An antibody Fv and its variants against a yeast N-acetyltransferase domain

The starting design was an antibody Fv that sat on the N-acetyltransferase domain of the mitochondrial amino-acid acetyltransferase from Scheffersomyces stipitis, mainly through its heavy chain (HC), with support from its light chain (LC). All structures and binding effects described here were computed, not measured.

Target: FTLHNLIEDELVDKNRLVALLDDSFGKNLDTDSYFDRINNSLATLVIVGDYDGAAIITWEYSGTNKIAYLDKFAIAKKNQGLPGLADVIFKIILSSHPHELIWRSRKVNPVNKWYFERCVGSMSSPESQWRIFYTGDIFNRRIDKRRKRIVGSEAVNI

Starting design: VH: QVQLQQSGPRLVRPSQTLSLTCAISGDSVSSNNAIWSWIRQSPSRGLEWLGRTFVSFRTVNDYAVSVKSRITVNPDTSRNQFTLQLNSVTPEDTALYYCARQEYFDEQGEVGPFEYWGQGTLVTVSS VL: QSALTQPASVSGSPGQSITISCTGTSSSSISDGFVNWYQQHPDKAPKVLLYEDSKRASGVSSRFSGSKSGNTASLTISGLQAEDQADYHCSSDNDDSGVVFGGGTKLTVL

The two are predicted to dock like this:
């Protein structure tokens, strides 16, 4: 796997990254617009194998706090449904952001079963369609898992 | 156009395994835009969702709590179908069984209604 | 016991409006999710009428409308017609329970 902190890293093949994202989501993503939006906020780009999967983590701000946010998580269609690759990518993500990492997913997303196994905790409110998942050393596992750090994020991805 | 064709036995004895198959045309069981479910209907309990299979970055299966210990739903990519296995059946499992499809909308995890249904299979569990 | 509560039956005369309720239970709230509505004629599979609380499926008459307030969703049929006589089911996706259905409502057109 490789780790990058810039989209314009010379070791990143942007055409292959675009192809992976489009393949994983089944549609042409407006990647030029997307990359422009995250260009100054990219925390980590993870590329696994021969562009078999990738993860995009951004810095998101809530007031004065900066928090790592898992914005995109893509697996090539040939690797979807297969055990192991998603777990490898997620371990890399967690080791890259050991202090604090958050992401969100719709409450009804069938993938949430997999997320619950990999988070320290989660939170939601009755009025929201979204569940926030969180992990990292900042969330002490011996203390009530409902102890929460809420991030007001403008990001609508995941 | 998506079509779901069901097959399987209509009589099953108590304690045996109920097995049904749903063959898909016009779509793929491994589509990352489709969730495939089994639903049953009886006069006493109405419509009851049993479980689903969904191929995403990994295969995800969810089962209703009432049957979770006895149910398996499996996709079969080579035959473009998915199956229901319900173990240790009792007369309470007598019902009209449907397979059905929901649309799944990309990375945001939105789930649509059951837009496509199989024709239904009446399964009787009796000695 | 259905996870969502619907009246067992409702009736109305041609031309009238009727409303069918769907209320979450202690085990299945609908306030933070989407409710879908299905019509089922005898000996046929259910057919989607509404999804996401109020959106009509393709080909569904504007006489069918939906709303949700708090833990109660409503299906309203205006200009009632004989062919509307059917069973009506609500459903919701729930992150703890998968998919849940109401007990169904038999609509009789008088």
């Amino acid at each position: 796997f490789t780790l990058h902190n810039l989209i314009e890293d010379e070791l990143v093949d942007k055409n292959r990254l675009v192809a992976l994202l489009d393949d994983s989501f089944g549609k042409n993503l407006d990647t030029d617009s997307y990359f422009d939006r995250i260009n100054n906020s990219l925390a980590t780009l993870v590329i696994v194998g021969d562009y078999d999967g990738a993860a995009i983590i951004t810095w998101e701000y809530s007031g004065t706090n900066k928090i790592a946010y898992l914005d995109k998580f893509a697996i090539a269609k040939k690797n979807q449904g297969l055990p192991g690759l998603a777990d490898v990518i997620f371990k890399i993500i967690l080791s890259s952001h050991p202090h604090e990492l958050i992401w969100r997913s719709r409450k009804v997303n069938p993938v949430n079963k997999w997320y619950f196994e990999r988070c320290v905790g989660s939170m939601s409110s009755p009025e929201s369609q979204w569940r926030i998942f969180y992990t990292g050393d900042i969330f002490n596992r011996r203390i009530d898992k409902r102890r929460k750090r809420i991030v007001g994020s403008e990001a609508v991805n995941i | 156009q998506v079509q779901l064709q069901q097959s399987g036995p209509r009589l099953v004895r108590p304690s045996q395994t109920l097995s049904l198959t749903c063959a898909i045309s016009g779509d793929s069981v491994s589509s990352n835009n489709a969730i495939w479910s089994w639903i049953r209907q009886s006069p006493s309990r109405g419509l009851e969702w049993l479980g689903r299979t969904f191929v995403s970055f990994r295969t995800v299966n969810d089962y209703a709590v009432s049957v979770k210990s006895r149910i398996t739903v499996n996709p079969d990519t080579s035959r473009n179908q998915f199956t229901l296995q319900l173990n240790s059946v009792t007369p309470e499992d007598t019902a009209l069984y449907y397979c059905a499809r929901q649309e799944y909308f990309d990375e945001q995890g939105e789930v649509g209604p059951f837009e496509y249904w199989g024709q239904g299979t009446l399964v009787t569990v009796s000695s | 016991q259905s996870a969502l509560t619907q009246p067992a039956s409702v009736s109305g005369s041609p031309g009238q409006s009727i409303t069918i309720s769907c209320t979450g239970t202690s085990s299945s709230s609908i306030s933070d999710g989407f409710v879908n509505w299905y019509q089922q004629h005898p000996d046929k599979a259910p057919k989607v009428l509404l999804y996401e609380d109020s959106k009509r499926a393709s080909g569904v008459s504007s006489r069918f409308s939906g709303s949700k307030s708090g833990n109660t969703a409503s299906l309203t049929i205006s200009g009632l017609q004989a062919e509307d006589q059917a069973d009506y089911h609500c459903s919701s996706d729930n992150d703890d329970s998968g998919v849940v259905f109401g007990g169904g409502t038999k609509l009789t057109v008088l």

Numbering is sequential along each chain. Binder residues carry HC or LC, and unprefixed residues belong to the target.

In CDR-H2, HC F57 lay against a hydrophobic patch formed by target F73, I75, A86, V111 and W114, while HC F54 and HC Y104 of CDR-H3 covered P110. Salt bridges joined HC D62 to K113, HC E107 to K72, HC E110 to R106, LC D32 to K107 and LC D95 to R131. Each variant was built on and compared with the current lead, initially this design.

HC R58W left computed binding about the same. The CDR-H2 arginine had rested on target W114, near the like charge of R118. Tryptophan kept the W114 contact and removed the charge, for no net benefit.

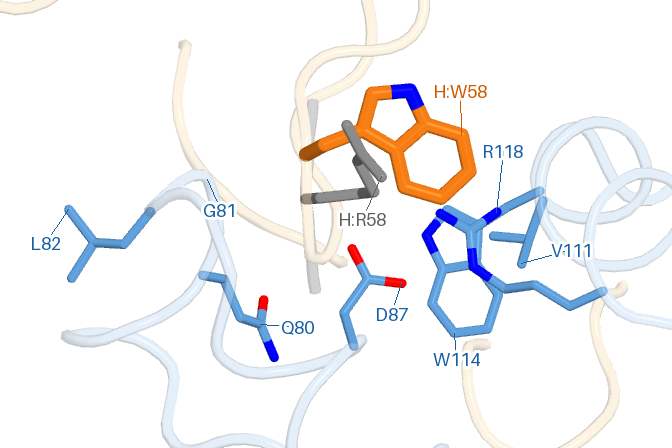
HC R58W near target W114 and R118, with the old side chain in gray, the new one in orange and target residues in blue. Only one of the repeated predictions is pictured each time, with dashes for its possible hydrogen bonds; the text follows the consensus of the predictions, so the two can differ.

With HC F57V, computed binding hardly moved. Valine still touched I75 and A86 but no longer reached F73, V111 or W114, and the HC D62 salt bridge was lost. A new backbone hydrogen bond between LC D95 and K107 may have partly compensated.

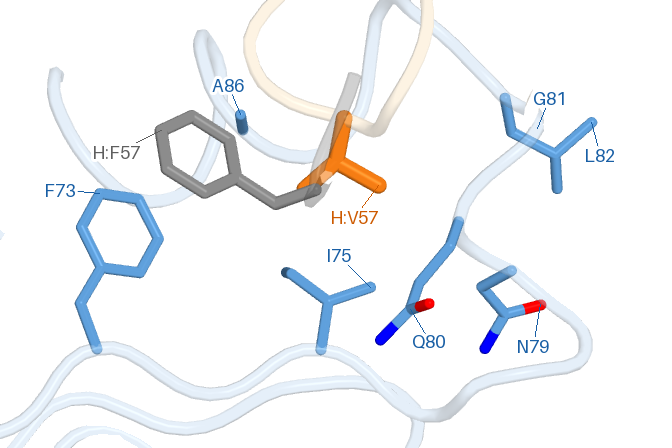
HC F57V beside target F73, I75 and A86.

HC N32L sent computed binding down. The CDR-H1 asparagine had hydrogen-bonded to the backbone of target S24, which a leucine side chain cannot do. That loss is a plausible cause, although the variant could not be placed reliably on the target.

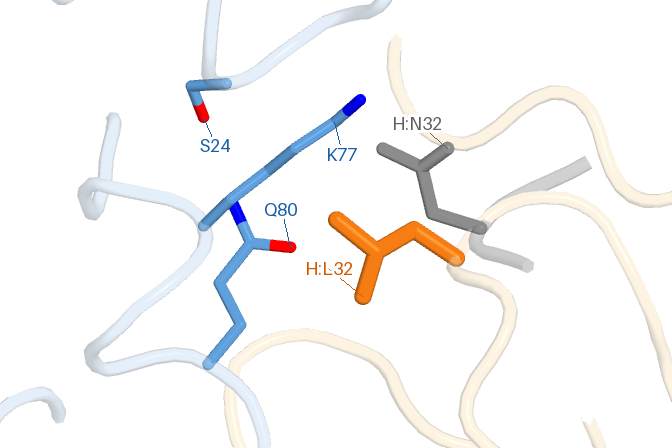
HC N32L with target S24, K77 and Q80.

After HC R58N, computed binding went down. Asparagine may have been too short to replace the arginine's packing against W114, as tryptophan had, but the modelled complex was too uncertain to confirm this.

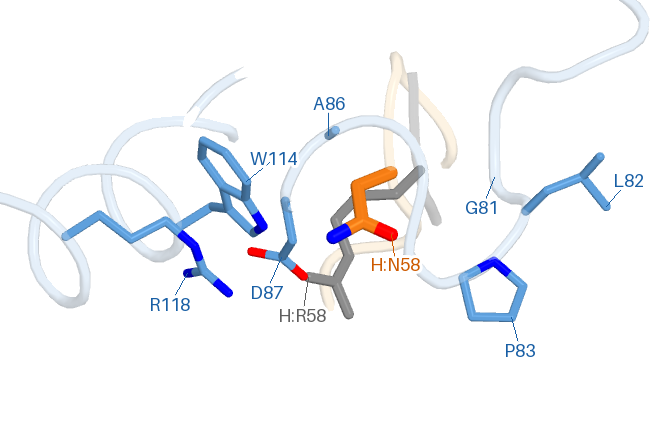
HC R58N near target L82, W114 and R118.

LC D93Y raised computed binding and became the current lead. In CDR-L3, aspartate had packed against V108 alone, whereas tyrosine reached both K107 and V108, probably because its ring offered a broader surface to their aliphatic parts. Elsewhere, HC R52 gained contact with P110, and LC D32 with E127.

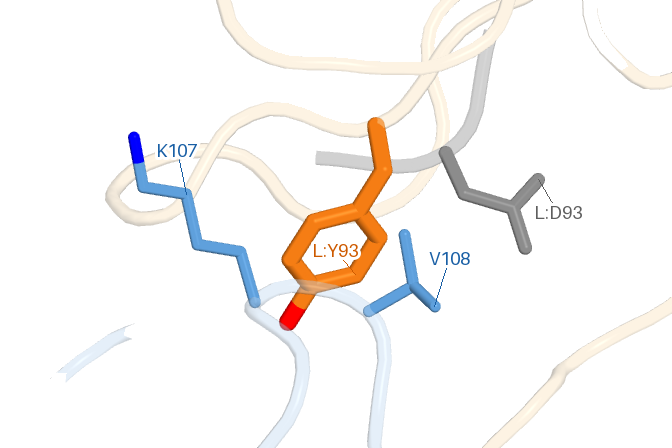
LC D93Y beside target K107 and V108.

LC F34Y made no real difference to computed binding. The CDR-L1 phenylalanine had leaned on Q129, which tyrosine only grazed, while HC R52 gained a hydrogen bond to the V108 backbone. The change was not kept.

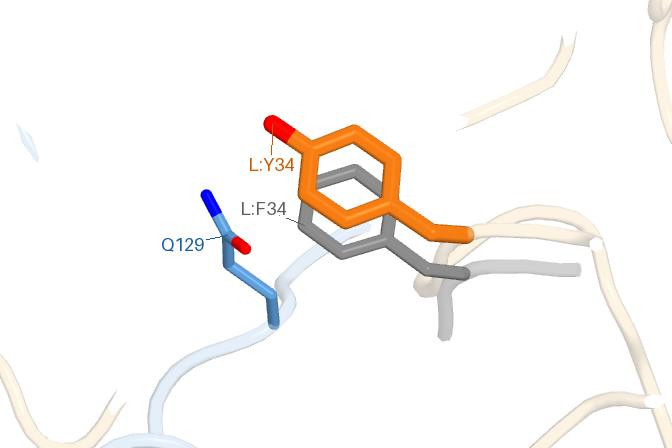
LC F34Y next to target Q129.

With HC D106P, computed binding went up, and the change was carried forward. Both residues lay against target F25, but proline is a less polar partner for an aromatic ring and may also have stiffened CDR-H3. HC R52 gained a hydrogen bond to the V108 backbone, while the HC Q108 backbone lost one to R106.

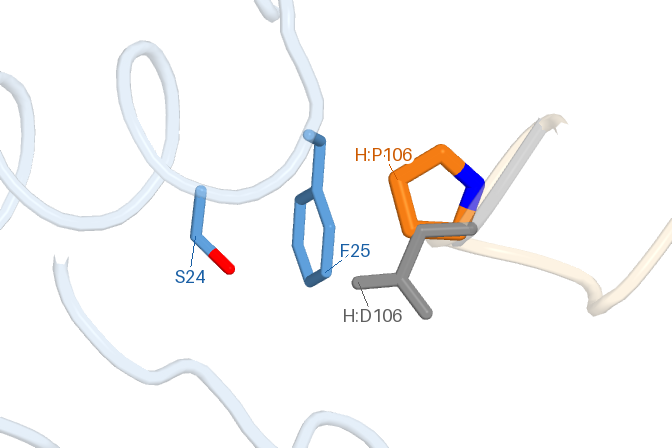
HC D106P beside target S24 and F25.

HC E110N held computed binding level. Asparagine stayed against R106 without the glutamate's salt bridge, suggesting that this charge pair was dispensable. HC F57 also lost contact with F73, and HC D62 its bridge to K113.

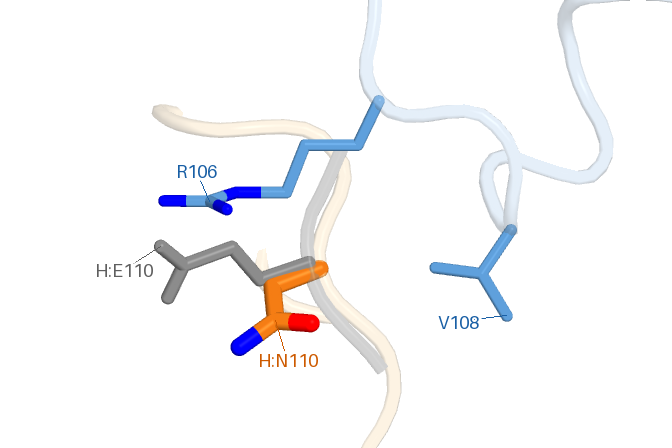
HC E110N with target R106 and V108.

HC G109Y drove computed binding sharply down. The CDR-H3 glycine had only brushed R106, V108 and N109, and the tyrosine variant gave no dependable model of the complex. There may have been no room for a ring so close to the target.

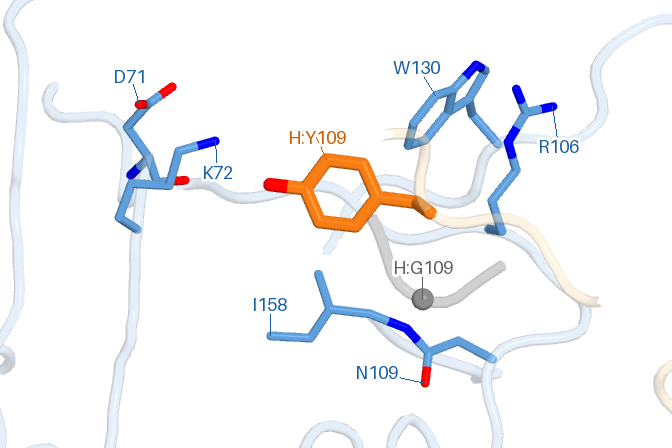
HC G109Y among target K72, R106, N109 and W130.

With HC G109N, computed binding also fell steeply, again without a trustworthy binding geometry. Since a smaller, polar side chain failed too, the loop probably needed either glycine's minimal size or its unusual backbone angles.

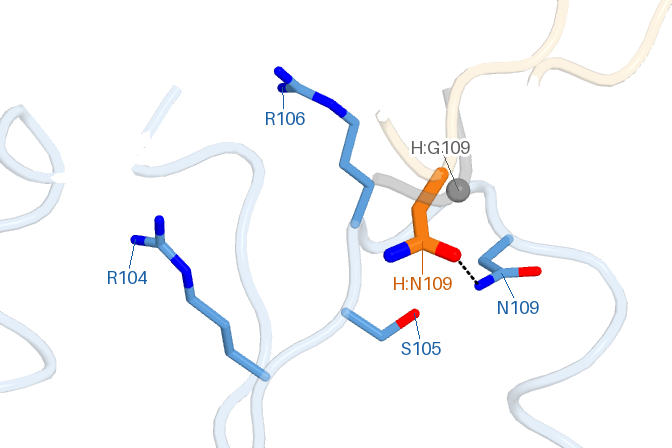
HC G109N near target S105, R106 and N109.

HC V60F took computed binding up by a large margin and joined the current lead. The CDR-H2 valine had reached only K113, whereas phenylalanine spread across target P110, V111, K113 and W114, likely burying more nonpolar surface. HC E107 gained packing against K72, and HC Q108 regained its backbone hydrogen bond with R106. The gain came despite the loss of contact between HC F57 and F73 and of a salt bridge between HC R58 and E117.

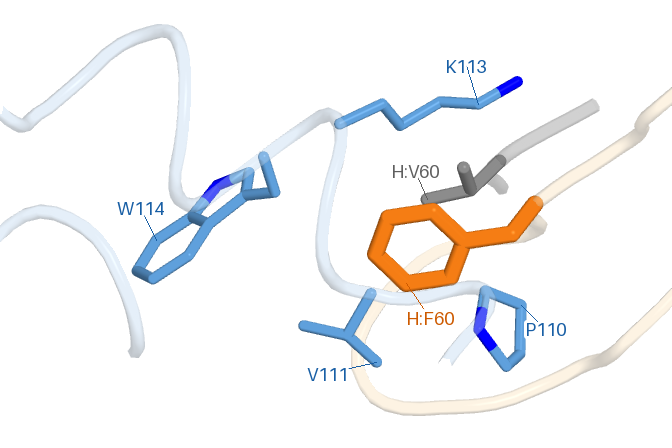
HC V60F with target P110, V111, K113 and W114.

After HC R58Q, computed binding was essentially unchanged. Arginine had packed against W114, while glutamine merely skimmed it and G81. Close packing here therefore seemed unnecessary, at least with HC F60 present. The contacts did not establish why glutamine was tolerated when asparagine earlier was not.

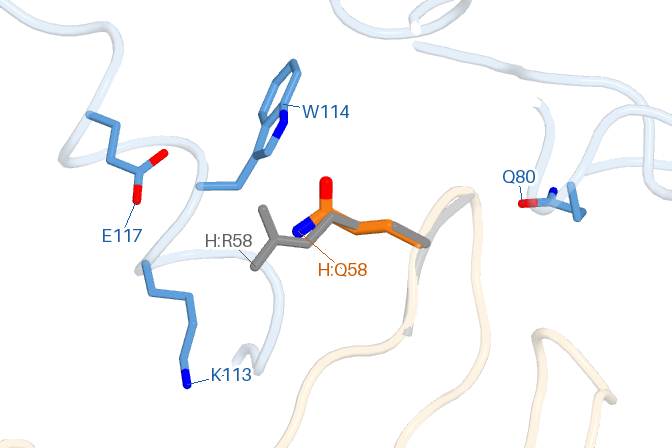
HC R58Q near target Q80, W114 and E117.

HC E110Q moved computed binding neither up nor down appreciably. Like asparagine, glutamine kept the contact with R106 and gave up the salt bridge. HC E107 also lost its packing against K72.

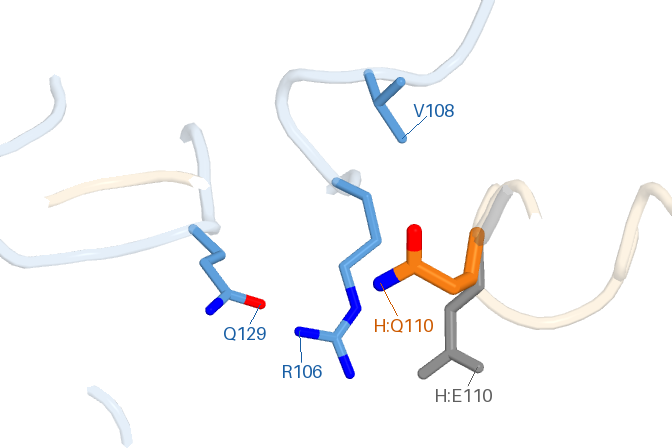
HC E110Q beside target R106, V108 and Q129.

With HC F105D+Q108D, computed binding rose, and both changes entered the current lead. HC F105 had made no lasting target contact, whereas HC D105 formed a salt bridge with K27. HC D108 kept the glutamine's backbone hydrogen bond to R106 and its contact with W130, and added packing and a salt bridge with R106. Elsewhere, HC E107 settled against K27, HC N32 traded packing on K77 for a hydrogen bond, and LC D32 lost contact with E127. Matching acids to this basic surface probably helped, but neither change was tested alone, so neither can take the credit.

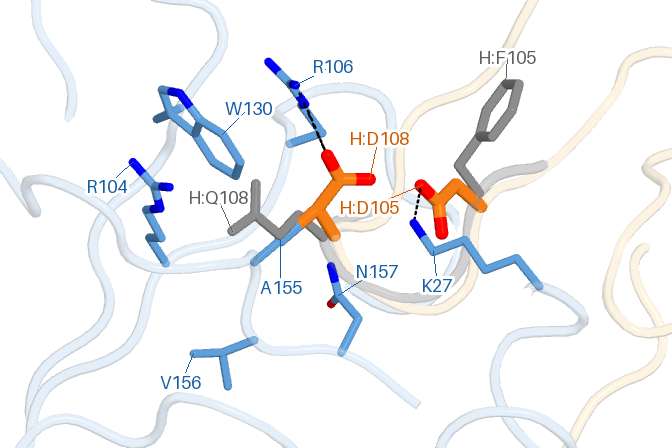
HC F105D+Q108D with target K27, R106 and W130.

HC R52W left computed binding roughly where it was. Tryptophan preserved the CDR-H2 arginine's packing against P110 but not its hydrogen bond to the V108 backbone, which suggests that the bond was not essential.

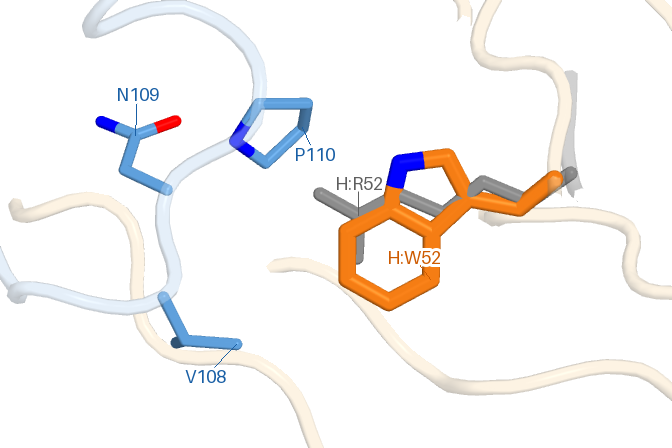
HC R52W near target V108, N109 and P110.

With LC Y93V, computed binding stayed about level. Valine kept the V108 contact and let go of K107, HC R52 lost its contacts with V108 and P110, and HC N32 gained one with Q80. Tyrosine's earlier advantage may thus have owed more to replacing a charge beside V108 than to reaching K107.

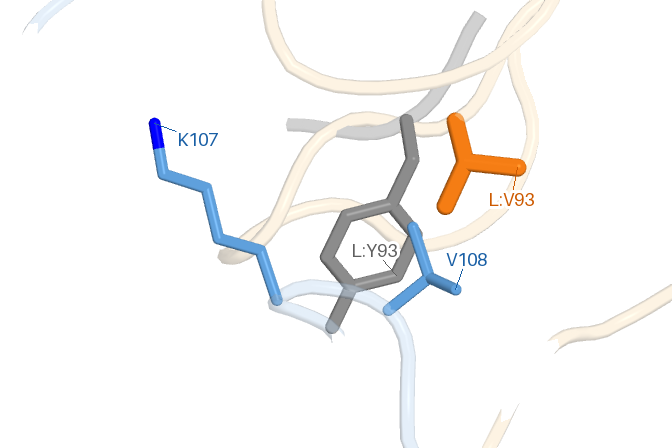
LC Y93V beside target K107 and V108.

The best design overall carried HC V60F+F105D+D106P+Q108D and LC D93Y. Its computed binding was far above that of the start, and its interface was predicted with confidence.

Final design: VH: QVQLQQSGPRLVRPSQTLSLTCAISGDSVSSNNAIWSWIRQSPSRGLEWLGRTFVSFRTFNDYAVSVKSRITVNPDTSRNQFTLQLNSVTPEDTALYYCARQEYDPEDGEVGPFEYWGQGTLVTVSS VL: QSALTQPASVSGSPGQSITISCTGTSSSSISDGFVNWYQQHPDKAPKVLLYEDSKRASGVSSRFSGSKSGNTASLTISGLQAEDQADYHCSSYNDDSGVVFGGGTKLTVL

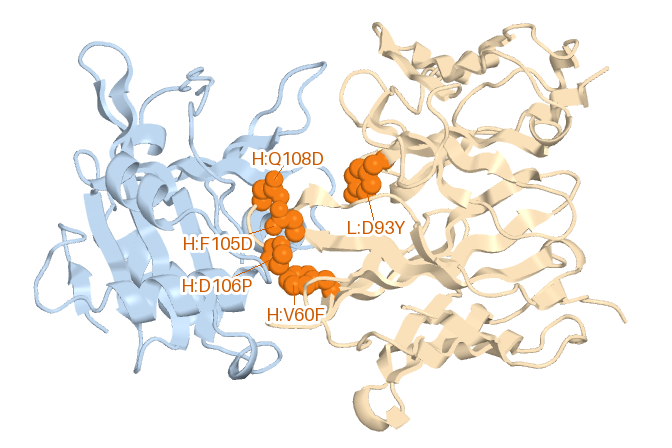
The whole final complex, with the target in pale blue, the binder in pale orange and side chains that differ from the start as orange spheres.

Against this target, the predictions favored nonpolar packing combined with acidic side chains facing basic ones. The clearest preference was for phenylalanine at HC 60, covering target P110, V111, K113 and W114. They also favored proline at HC 106 against F25, an uncharged packing residue such as tyrosine or valine at LC 93 against V108, and the pair of aspartates at HC 105 and HC 108 facing K27 and R106. The rings of HC F54 and HC Y104 on P110 and the salt bridges from HC D62, HC E107, LC D32 and LC D95 were present in both the starting and final designs, though those positions were never varied.

There was latitude for a smaller hydrophobic residue at HC 57, a neutral amide at HC 110, tryptophan at HC 52, tyrosine at LC 34, and tryptophan or glutamine at HC 58. The predictions argued against asparagine at HC 58, against exchanging the hydrogen-bonding HC N32 for leucine, and most strongly against replacing the glycine at HC 109.